A lysine juts from an alanine-rich helix of the Streptomyces anti-sigma factor antagonist, a long, charged side chain among very small neighbours. Beside that helix runs an exposed strand, and together they form the target site for a 124-residue nanobody.

Target sequence: MYSFAASGLQTPAPSAIGEADIAITVTTTKCGTTVTVSGEIDFASSAALRKALMAAVAAHDGGPGAITLDLSRVTFCDCSGLNVLLTVRDVARREHHLLVIGAAGRPVRRLLEVTGTAGLFAGSP

Starting binder: QVQLVESGGGLVQTGDSLRLSCAASGRTFSRYDLGWFRQAPGKERELVAAISSSGNIMYYADFAKGRFTISRDNAKNMLYLRMSSLKPEDTAVYYCAAGRSFLAPFRPEKYDYWGQGTQVTVSS

Backbone model:
Amino acid sequence: MYSFAASGLQTPAPSAIGEADIAITVTTTKCGTTVTVSGEIDFASSAALRKALMAAVAAHDGGPGAITLDLSRVTFCDCSGLNVLLTVRDVARREHHLLVIGAAGRPVRRLLEVTGTAGLFAGSP
Amino acid sequence: QVQLVESGGGLVQTGDSLRLSCAASGRTFSRYDLGWFRQAPGKERELVAAISSSGNIMYYADFAKGRFTISRDNAKNMLYLRMSSLKPEDTAVYYCAAGRSFLAPFRPEKYDYWGQGTQVTVSS
Repeated sequence: MYSFAASGLQTPAPSAIGEADIAITVTTTKCGTTVTVSGEIDFASSAALRKALMAAVAAHDGGPGAITLDLSRVTFCDCSGLNVLLTVRDVARREHHLLVIGAAGRPVRRLLEVTGTAGLFAGSP
Repeated sequence: QVQLVESGGGLVQTGDSLRLSCAASGRTFSRYDLGWFRQAPGKERELVAAISSSGNIMYYADFAKGRFTISRDNAKNMLYLRMSSLKPEDTAVYYCAAGRSFLAPFRPEKYDYWGQGTQVTVSS
């Protein structure tokens, strides 16, 4: 899937100029924090993913709860992305928070299956 | 140092849309993380939305999700907040702010520079 810019037209670029093709939205509610990711998770975009997830962990101060990832619009994910998820999961666990994948498209599901890591993000310690 | 000036506020009706702008002057705008905060009478200043220096990470308060969109144009040194489906509870003074850490973007103390604010009033 592409943003409008992938059609080759001049478009006002959304927020992704200057880093890899990733867009990340963090929303904090009373019940938890949701992180929605679209685009490609690879070596070039992994720093942005880590920065966003660490902000989500910081926003969760005040009690146990889940940080829920919506990865359903992620069109590519490799081991550099998985390493970020595992690293932030460890940080969140030390703060007594869960990092949960609430939705995933085929590229993410395939990576989790091949690596045997899907259970780490299913909502139990 | 950065100077920030908000514009675009005003009186609108419930359901209207409004775009706030924040013009920045000074050096190195593109290195700052930016945020919009609001303060209603008798309430504490609260985050509306924040955006990272590169523009690829956005943070929204719950009440803003789906109705408000933050964006930035580093070439023009501008920060924007598009507000749609406005409600009377959105009535507040809106401030833009700039800081150097995106770790806790919801905390006002993480921002070093502030505009003077623009009033948004939403009538029934």

Every structure and effect here comes from comparing computed models, and nothing is measured. Numbering is sequential along each chain, and residues belong to the binder unless marked as the target's.

In the starting design, CDR2 and the adjoining framework pair backbone to backbone with target Ile24, Val26 and Thr28, while CDR3 lies against the helix. Each mutant is made from, and compared with, the baseline: the best design so far.

Ser52 grazes target Lys51, Asn56 shares a backbone hydrogen bond with target Ile24, and Arg107 forms a salt bridge with target Asp61. Do Ser52 to Asn, Asn56 to Asp and Arg107 to Ile leave predicted binding unchanged?

Prediction: No, binding goes down sharply. The model cannot place this mutant with confidence. The lost charge pair and a new acid beside the strand are both plausible causes.

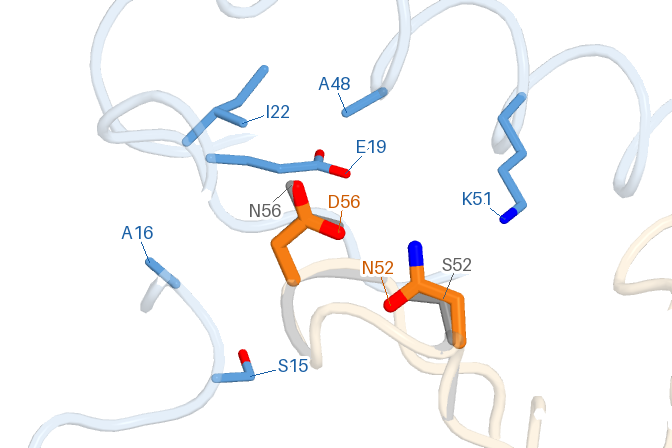
Asn56 to Asp and Ser52 to Asn laid onto the baseline pose, with old side chains gray, new ones orange, and target residues including Glu19, Ile22 and Lys51 blue. In every panel, a dashed line is a polar contact in that particular model; the text goes by what most predictions agree on, which may be fewer bonds.

Pro105 in CDR3 just brushes target Ala55. Is modelled binding impaired by Pro105 to Glu?

Prediction: Yes, severely. The glutamate only skims target Ala58. Tyr59 loses its contacts with target Thr28 and Ala59, and the Arg107 salt bridge breaks. Proline may help shape the loop, and a charge probably sits poorly against alanines.

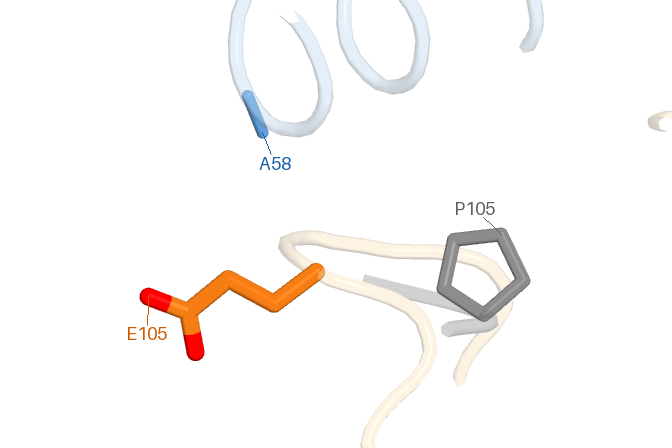
Pro105 to Glu near target Ala58, with the old binder laid onto the new pose.

Ile51 has no lasting target contact, Leu103 rests on target Ala58, and Pro105 lies near target Ala55. Which direction does predicted binding move with Ile51 to Gly, Leu103 to Asp and Pro105 to Met?

Prediction: Downward. Asp103 leaves the surface, Met105 grazes target Lys51, and the binder shifts. Asn56 and Phe106 gain contacts with target Ile22 and Ala55 respectively, but Tyr59 lets go of target Thr28 and Ala59. Any of the three substitutions could be responsible.

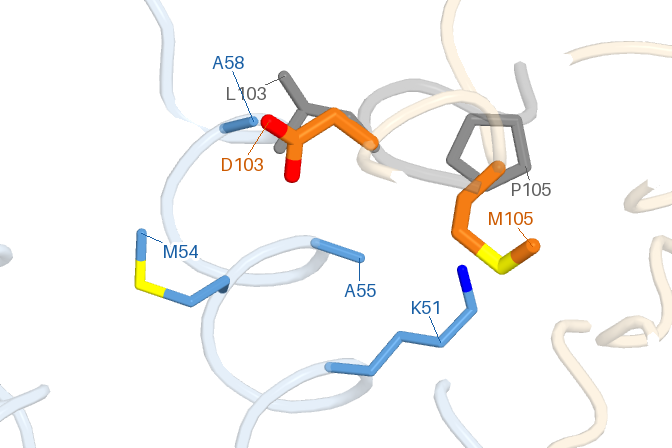
Leu103 to Asp and Pro105 to Met, with target Lys51, Met54, Ala55 and Ala58.

Ile57 nestles among target Ile24, Ala48, Lys51 and Ala52, Leu103 meets target Ala58, and Gly55 has no regular partner. Do Gly55 to Thr, Ile57 to Arg and Leu103 to Ser leave the expected affinity intact?

Prediction: No, affinity drops steeply. No reliable complex emerges. An arginine in a largely nonpolar hollow beside a lysine is a natural suspect, though it is not tested alone.

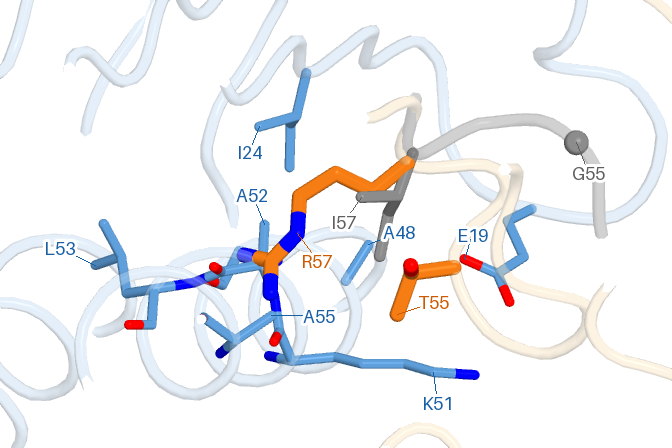
Ile57 to Arg and Gly55 to Thr on the baseline pose, near target Ile24, Ala48, Lys51 and Ala52.

Tyr59 lies against target Val26 and Ala59 and hydrogen bonds to target Thr28, while Ile57 and Leu103 touch the helix. Do Ile57 to Pro, Tyr59 to Phe and Leu103 to Ser damage modelled binding?

Prediction: They do; binding suffers greatly. The binder's placement becomes uncertain. Proline lacks a backbone NH and restricts the chain, so it may distort the stretch that pairs with the target strand.

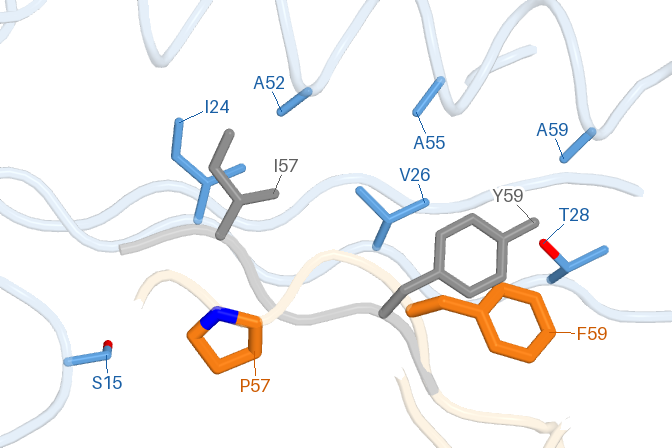
Ile57 to Pro and Tyr59 to Phe on the baseline pose, near target Ile24, Val26, Thr28 and Ala59.

Asp33 forms a salt bridge with target Lys51, Phe102 leans on the same lysine, and Phe106 covers target Ala58 and Ala59. Do Asp33 to Val, Phe102 to Ser and Phe106 to Glu leave predicted binding unchanged?

Prediction: No, binding goes far down. The model finds no convincing arrangement. Removing a charge partner and two aromatic rings together probably strips away much of the hold on the helix.

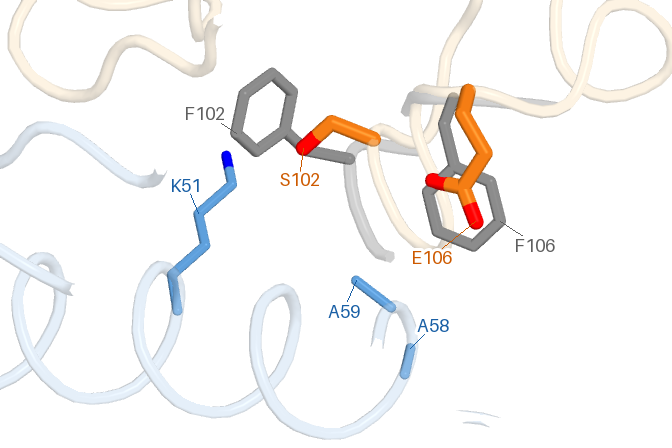
Phe102 to Ser and Phe106 to Glu on the baseline pose, with target Lys51, Ala58 and Ala59.

Ile57 and Tyr59 sit between the target's strand and helix, and Phe106 touches the helix's far end. Is computed binding impaired by Ile57 to Val, Tyr59 to His and Phe106 to Tyr?

Prediction: Yes, heavily. There is no trustworthy pose to inspect. Each substitution is fairly conservative, but less bulk and more polarity may add up against a nonpolar surface.

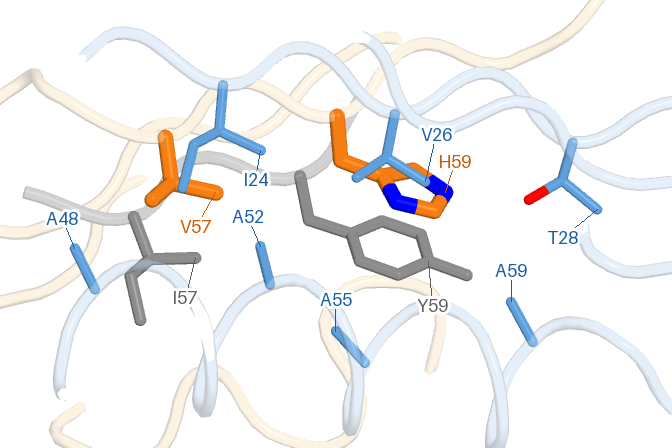
Ile57 to Val and Tyr59 to His, near target Ile24, Val26, Ala52 and Ala55.

Met58 pairs through its backbone with target Ile24 and Val26, while Leu34 and Ala104 make no consistent target contact. Which direction does predicted binding move with Leu34 to Met, Met58 to Ile and Ala104 to Asn?

Prediction: Upward, and this mutant becomes the baseline. Asn104 reaches target Ala58, Ile58 keeps the backbone bonds, and Met34 stays out of the interface. Tyr59 trades target Thr28 and Ala59 for target Ala55, Phe106 picks up target Thr28, and Phe102 leaves target Lys51. Isoleucine's preference for strands may help, as may the new Asn104 contact, but their effects cannot be separated.

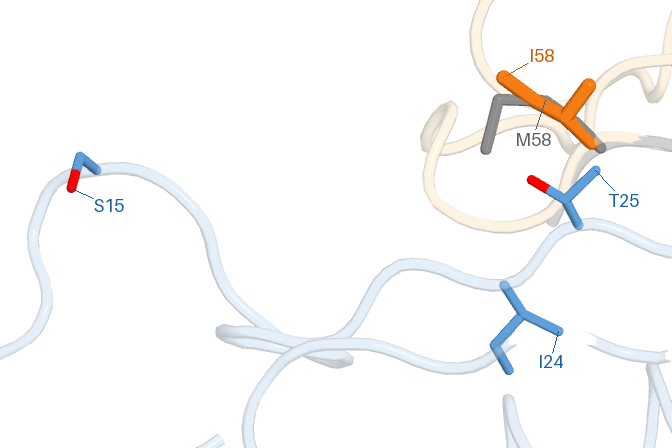
Met58 to Ile, with target Ser15, Ile24 and Thr25.

Tyr59 now rests on target Val26 and Ala55, Pro105 sits on that same alanine, and Leu103 skims target Met54, Ala55 and Ala58. Do Tyr59 to Trp, Leu103 to Tyr and Pro105 to Val leave the expected affinity intact?

Prediction: No, affinity drops. Trp59 keeps the same partners, Tyr103 settles on target Met54, and Phe102 regains target Lys51, but Val105 loses touch with the helix. The contacts alone do not explain the decline, though losing proline's stiffness might.

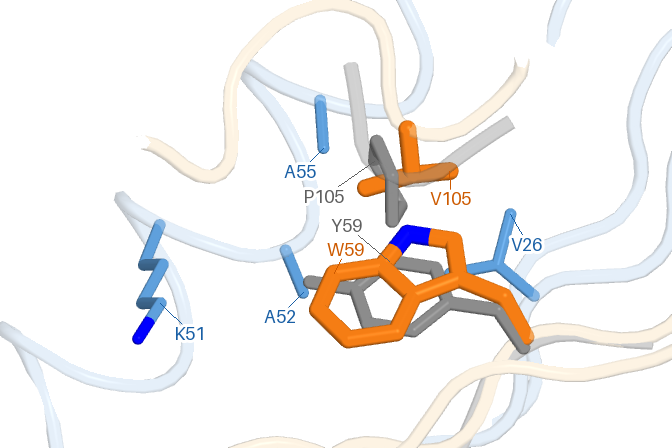
Tyr59 to Trp and Pro105 to Val, with target Val26, Lys51, Ala52 and Ala55.

Besides its backbone bond to target Ile24, Asn56 lies against target Glu19 in this baseline. Does Asn56 to Asp, on its own, damage modelled binding?

Prediction: It does; binding suffers badly. The binder has no dependable placement. Aspartate is nearly the same shape as asparagine, which points to repulsion from target Glu19 as a likely cause.

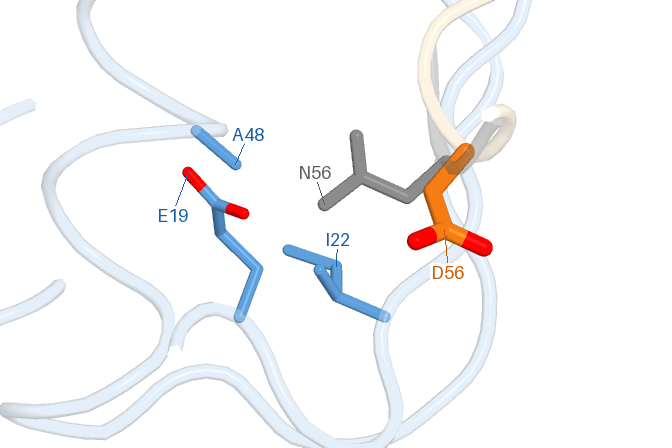
Asn56 to Asp on the baseline pose, with target Glu19, Ile22 and Ala48.

The same asparagine, beside target Glu19 and Ile24, can also give way to an uncharged ring. Does Asn56 to Phe leave predicted binding unchanged?

Prediction: No, binding falls a long way. Again the complex is uncertain. Charge cannot explain this result, so the position seems to need a side chain that is compact and polar as well as neutral.

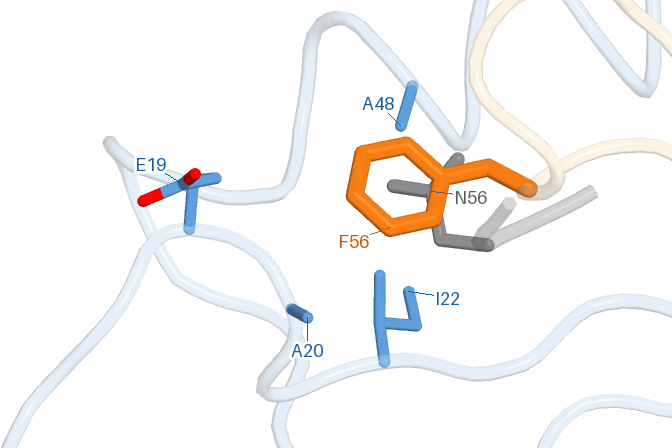
Asn56 to Phe, with target Glu19, Ala20, Ile22 and Ala48.

Tyr59 touches target Val26 and Ala55 but no longer hydrogen bonds to target Thr28. Is computed binding impaired by Tyr59 to Phe?

Prediction: Not at all; it's enhanced, and Phe59 joins the baseline. The ring keeps its partners and adds target Ala56. Phe102 returns to target Lys51, although Tyr60 loses its backbone bond with target Thr28. Shedding the hydroxyl probably lets the ring sit more comfortably among nonpolar neighbours.

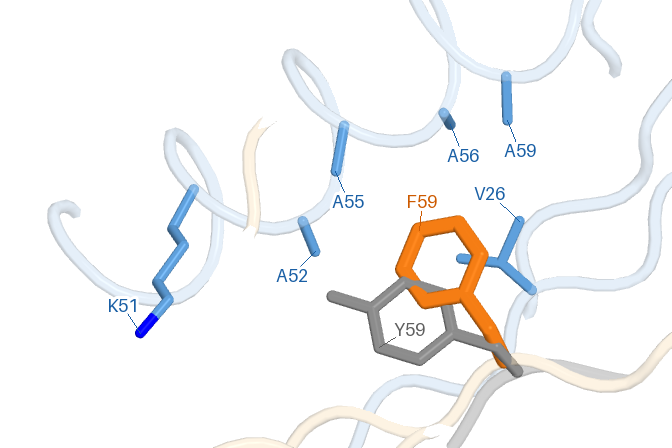
Tyr59 to Phe, near target Val26, Ala55, Ala56 and Ala59.

Ile57 is tucked against target Ala48, Lys51 and Ala52. Which direction does predicted binding move with Ile57 to Trp?

Prediction: Steeply downward. The model settles on no credible pose. The hollow beside these alanines is probably too shallow for tryptophan, which could pry the paired strands apart.

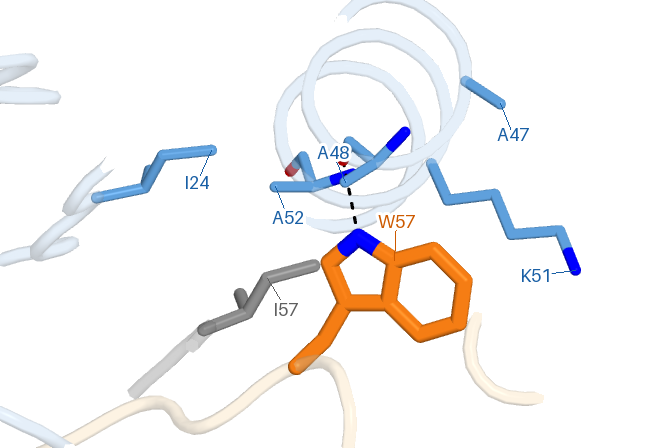
Ile57 to Trp, near target Ile24, Ala48, Lys51 and Ala52.

Asp33 pairs with target Lys51, Asn56 bonds to the backbone of target Ile24, and Gly55 remains free of the target. Do Asp33 to Gln, Gly55 to Val and Asn56 to Phe leave the expected affinity intact?

Prediction: No, affinity plunges. The docking is too doubtful to read. Phe56 is already harmful alone in an earlier baseline and may be enough here, while giving up the salt bridge could add to the cost.

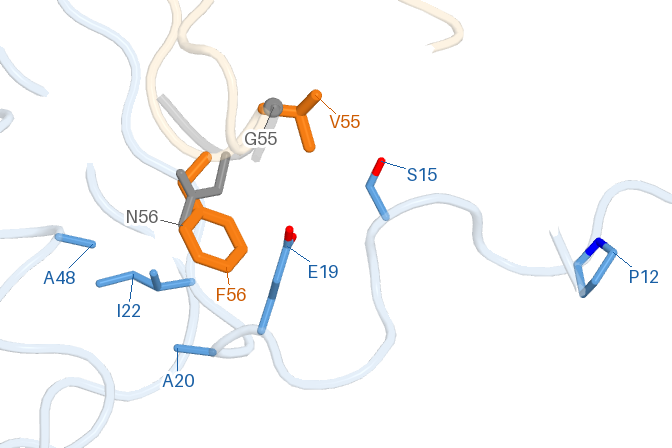
Asn56 to Phe and Gly55 to Val, near target Ser15, Glu19, Ile22 and Ala48.

Ser54 brushes target Glu19, Phe59 lies on target Val26, Ala55 and Ala56, and Leu103 lightly meets the helix. Do Ser54 to Gly, Phe59 back to Tyr and Leu103 to Gly damage modelled binding?

Prediction: They don't; binding improves, and all three enter the baseline. Neither glycine holds a target contact, and Tyr59 keeps target Val26 and Ala55. The binder shifts: Ser101 hydrogen bonds to target Lys51 through both backbone and side chain, Phe102 leaves that lysine, and Tyr60 recovers its bond with target Thr28. Since phenylalanine beats tyrosine when tested alone, the glycines may supply the gain by letting the loops resettle, but no mutant isolates them.

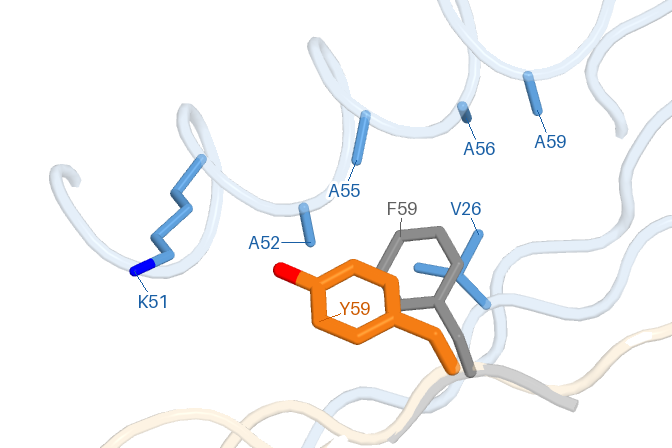
Phe59 to Tyr, near target Val26, Lys51, Ala55 and Ala56.

Gly54 and Gly55 have no stable target partners, while Ser101 holds target Lys51. Do Gly54 to Ile, Gly55 to Lys and Ser101 to Arg leave predicted binding unchanged?

Prediction: No, binding goes down by a wide margin. The pose moves and Ile54 meets target Lys51, but Arg101 keeps none of serine's hydrogen bonds. Extra positive charge near the lysine and a less flexible CDR2 turn could both contribute.

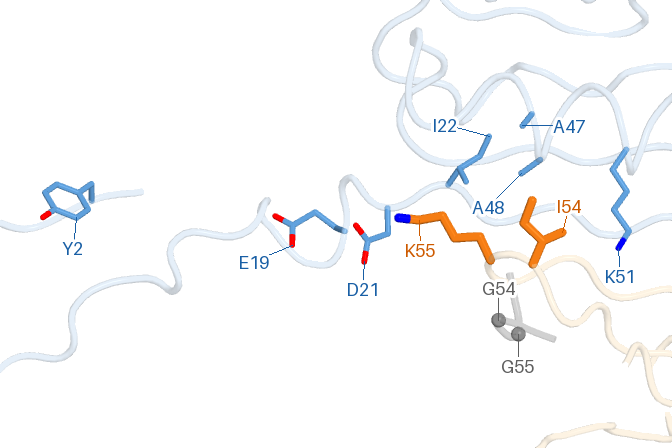
Gly54 to Ile and Gly55 to Lys, near target Glu19, Asp21, Ala48 and Lys51.

Asp33 in CDR1 still forms its salt bridge with target Lys51. Is computed binding impaired by Asp33 to Tyr?

Prediction: Yes, drastically. No well-defined complex remains. This single substitution suggests that the charge pair is an anchor, although tyrosine's bulk may also interfere.

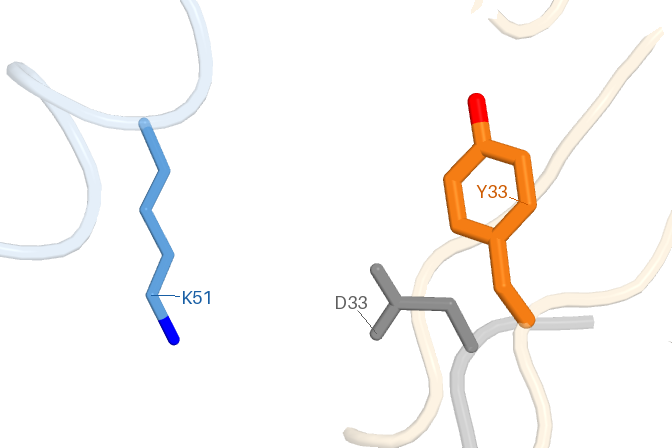
Asp33 to Tyr, with target Lys51.

Ile57 spans target Ile24 on the strand and target Ala48, Lys51 and Ala52 on the helix. Which direction does predicted binding move with Ile57 to Gly?

Prediction: Far downward. The model cannot seat the binder reliably. Glycine presumably empties the hollow and loosens the strand. Taken with the tryptophan result, this suggests that the position needs a close fit in size.

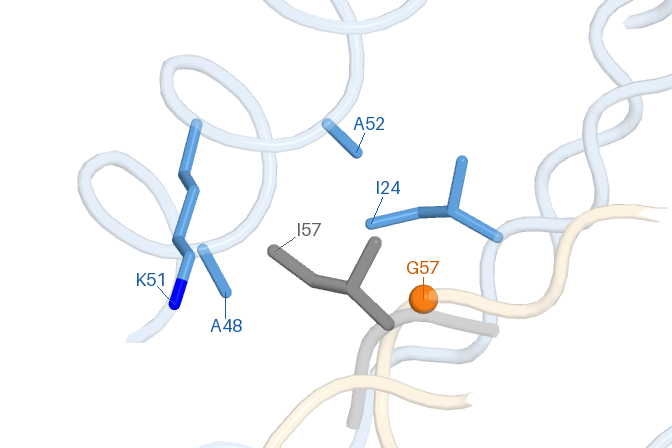
Ile57 to Gly, with target Ile24, Ala48, Lys51 and Ala52.

The best design overall is the baseline that carries Leu34 to Met, Ser54 to Gly, Met58 to Ile, Leu103 to Gly and Ala104 to Asn, with position 59 back at tyrosine. Its interface is modelled with confidence, and its predicted binding is far better than that of the starting design.

Final binder: QVQLVESGGGLVQTGDSLRLSCAASGRTFSRYDMGWFRQAPGKERELVAAISSGGNIIYYADFAKGRFTISRDNAKNMLYLRMSSLKPEDTAVYYCAAGRSFGNPFRPEKYDYWGQGTQVTVSS

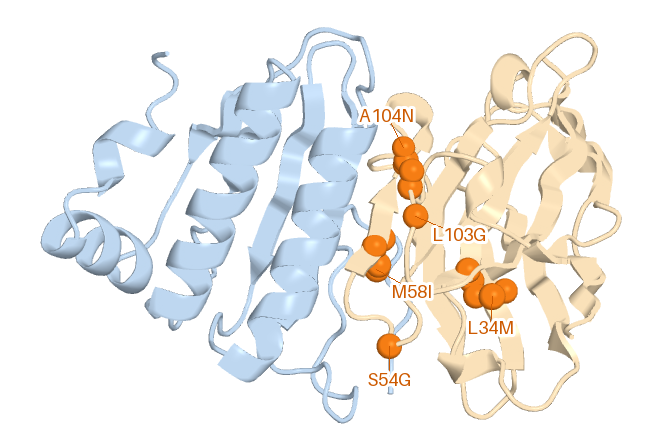
The whole final complex, with the target pale blue, the binder pale orange, and side chains that differ from the start as orange spheres.

So what does this target want? The predictions favor a binder that extends its exposed strand. The backbones of Asn56, Ile58 and Tyr60 pair with target Ile24, Val26 and Thr28, with Asp62 and Lys65 touching target Thr29 and Thr27. Between strand and helix, they favor a medium-sized nonpolar side chain at 57, where no replacement tried matches isoleucine, and phenylalanine or tyrosine at 59.

On the helix, the favored design surrounds target Lys51 with an acid at 33 and a small hydrogen-bonding residue at 101, though nearby Lys110 remains a possible source of repulsion. Asn104, Pro105 and Phe106 cover target Ala58, Ala55 and Ala59 respectively, and glycines at 54 and 103 may give the loops room to settle. The predictions argue against an acid or a bulky ring at 56, a much larger or smaller residue at 57, replacing Asp33 or Pro105 and, more tentatively, adding positive charge near the target's lysine.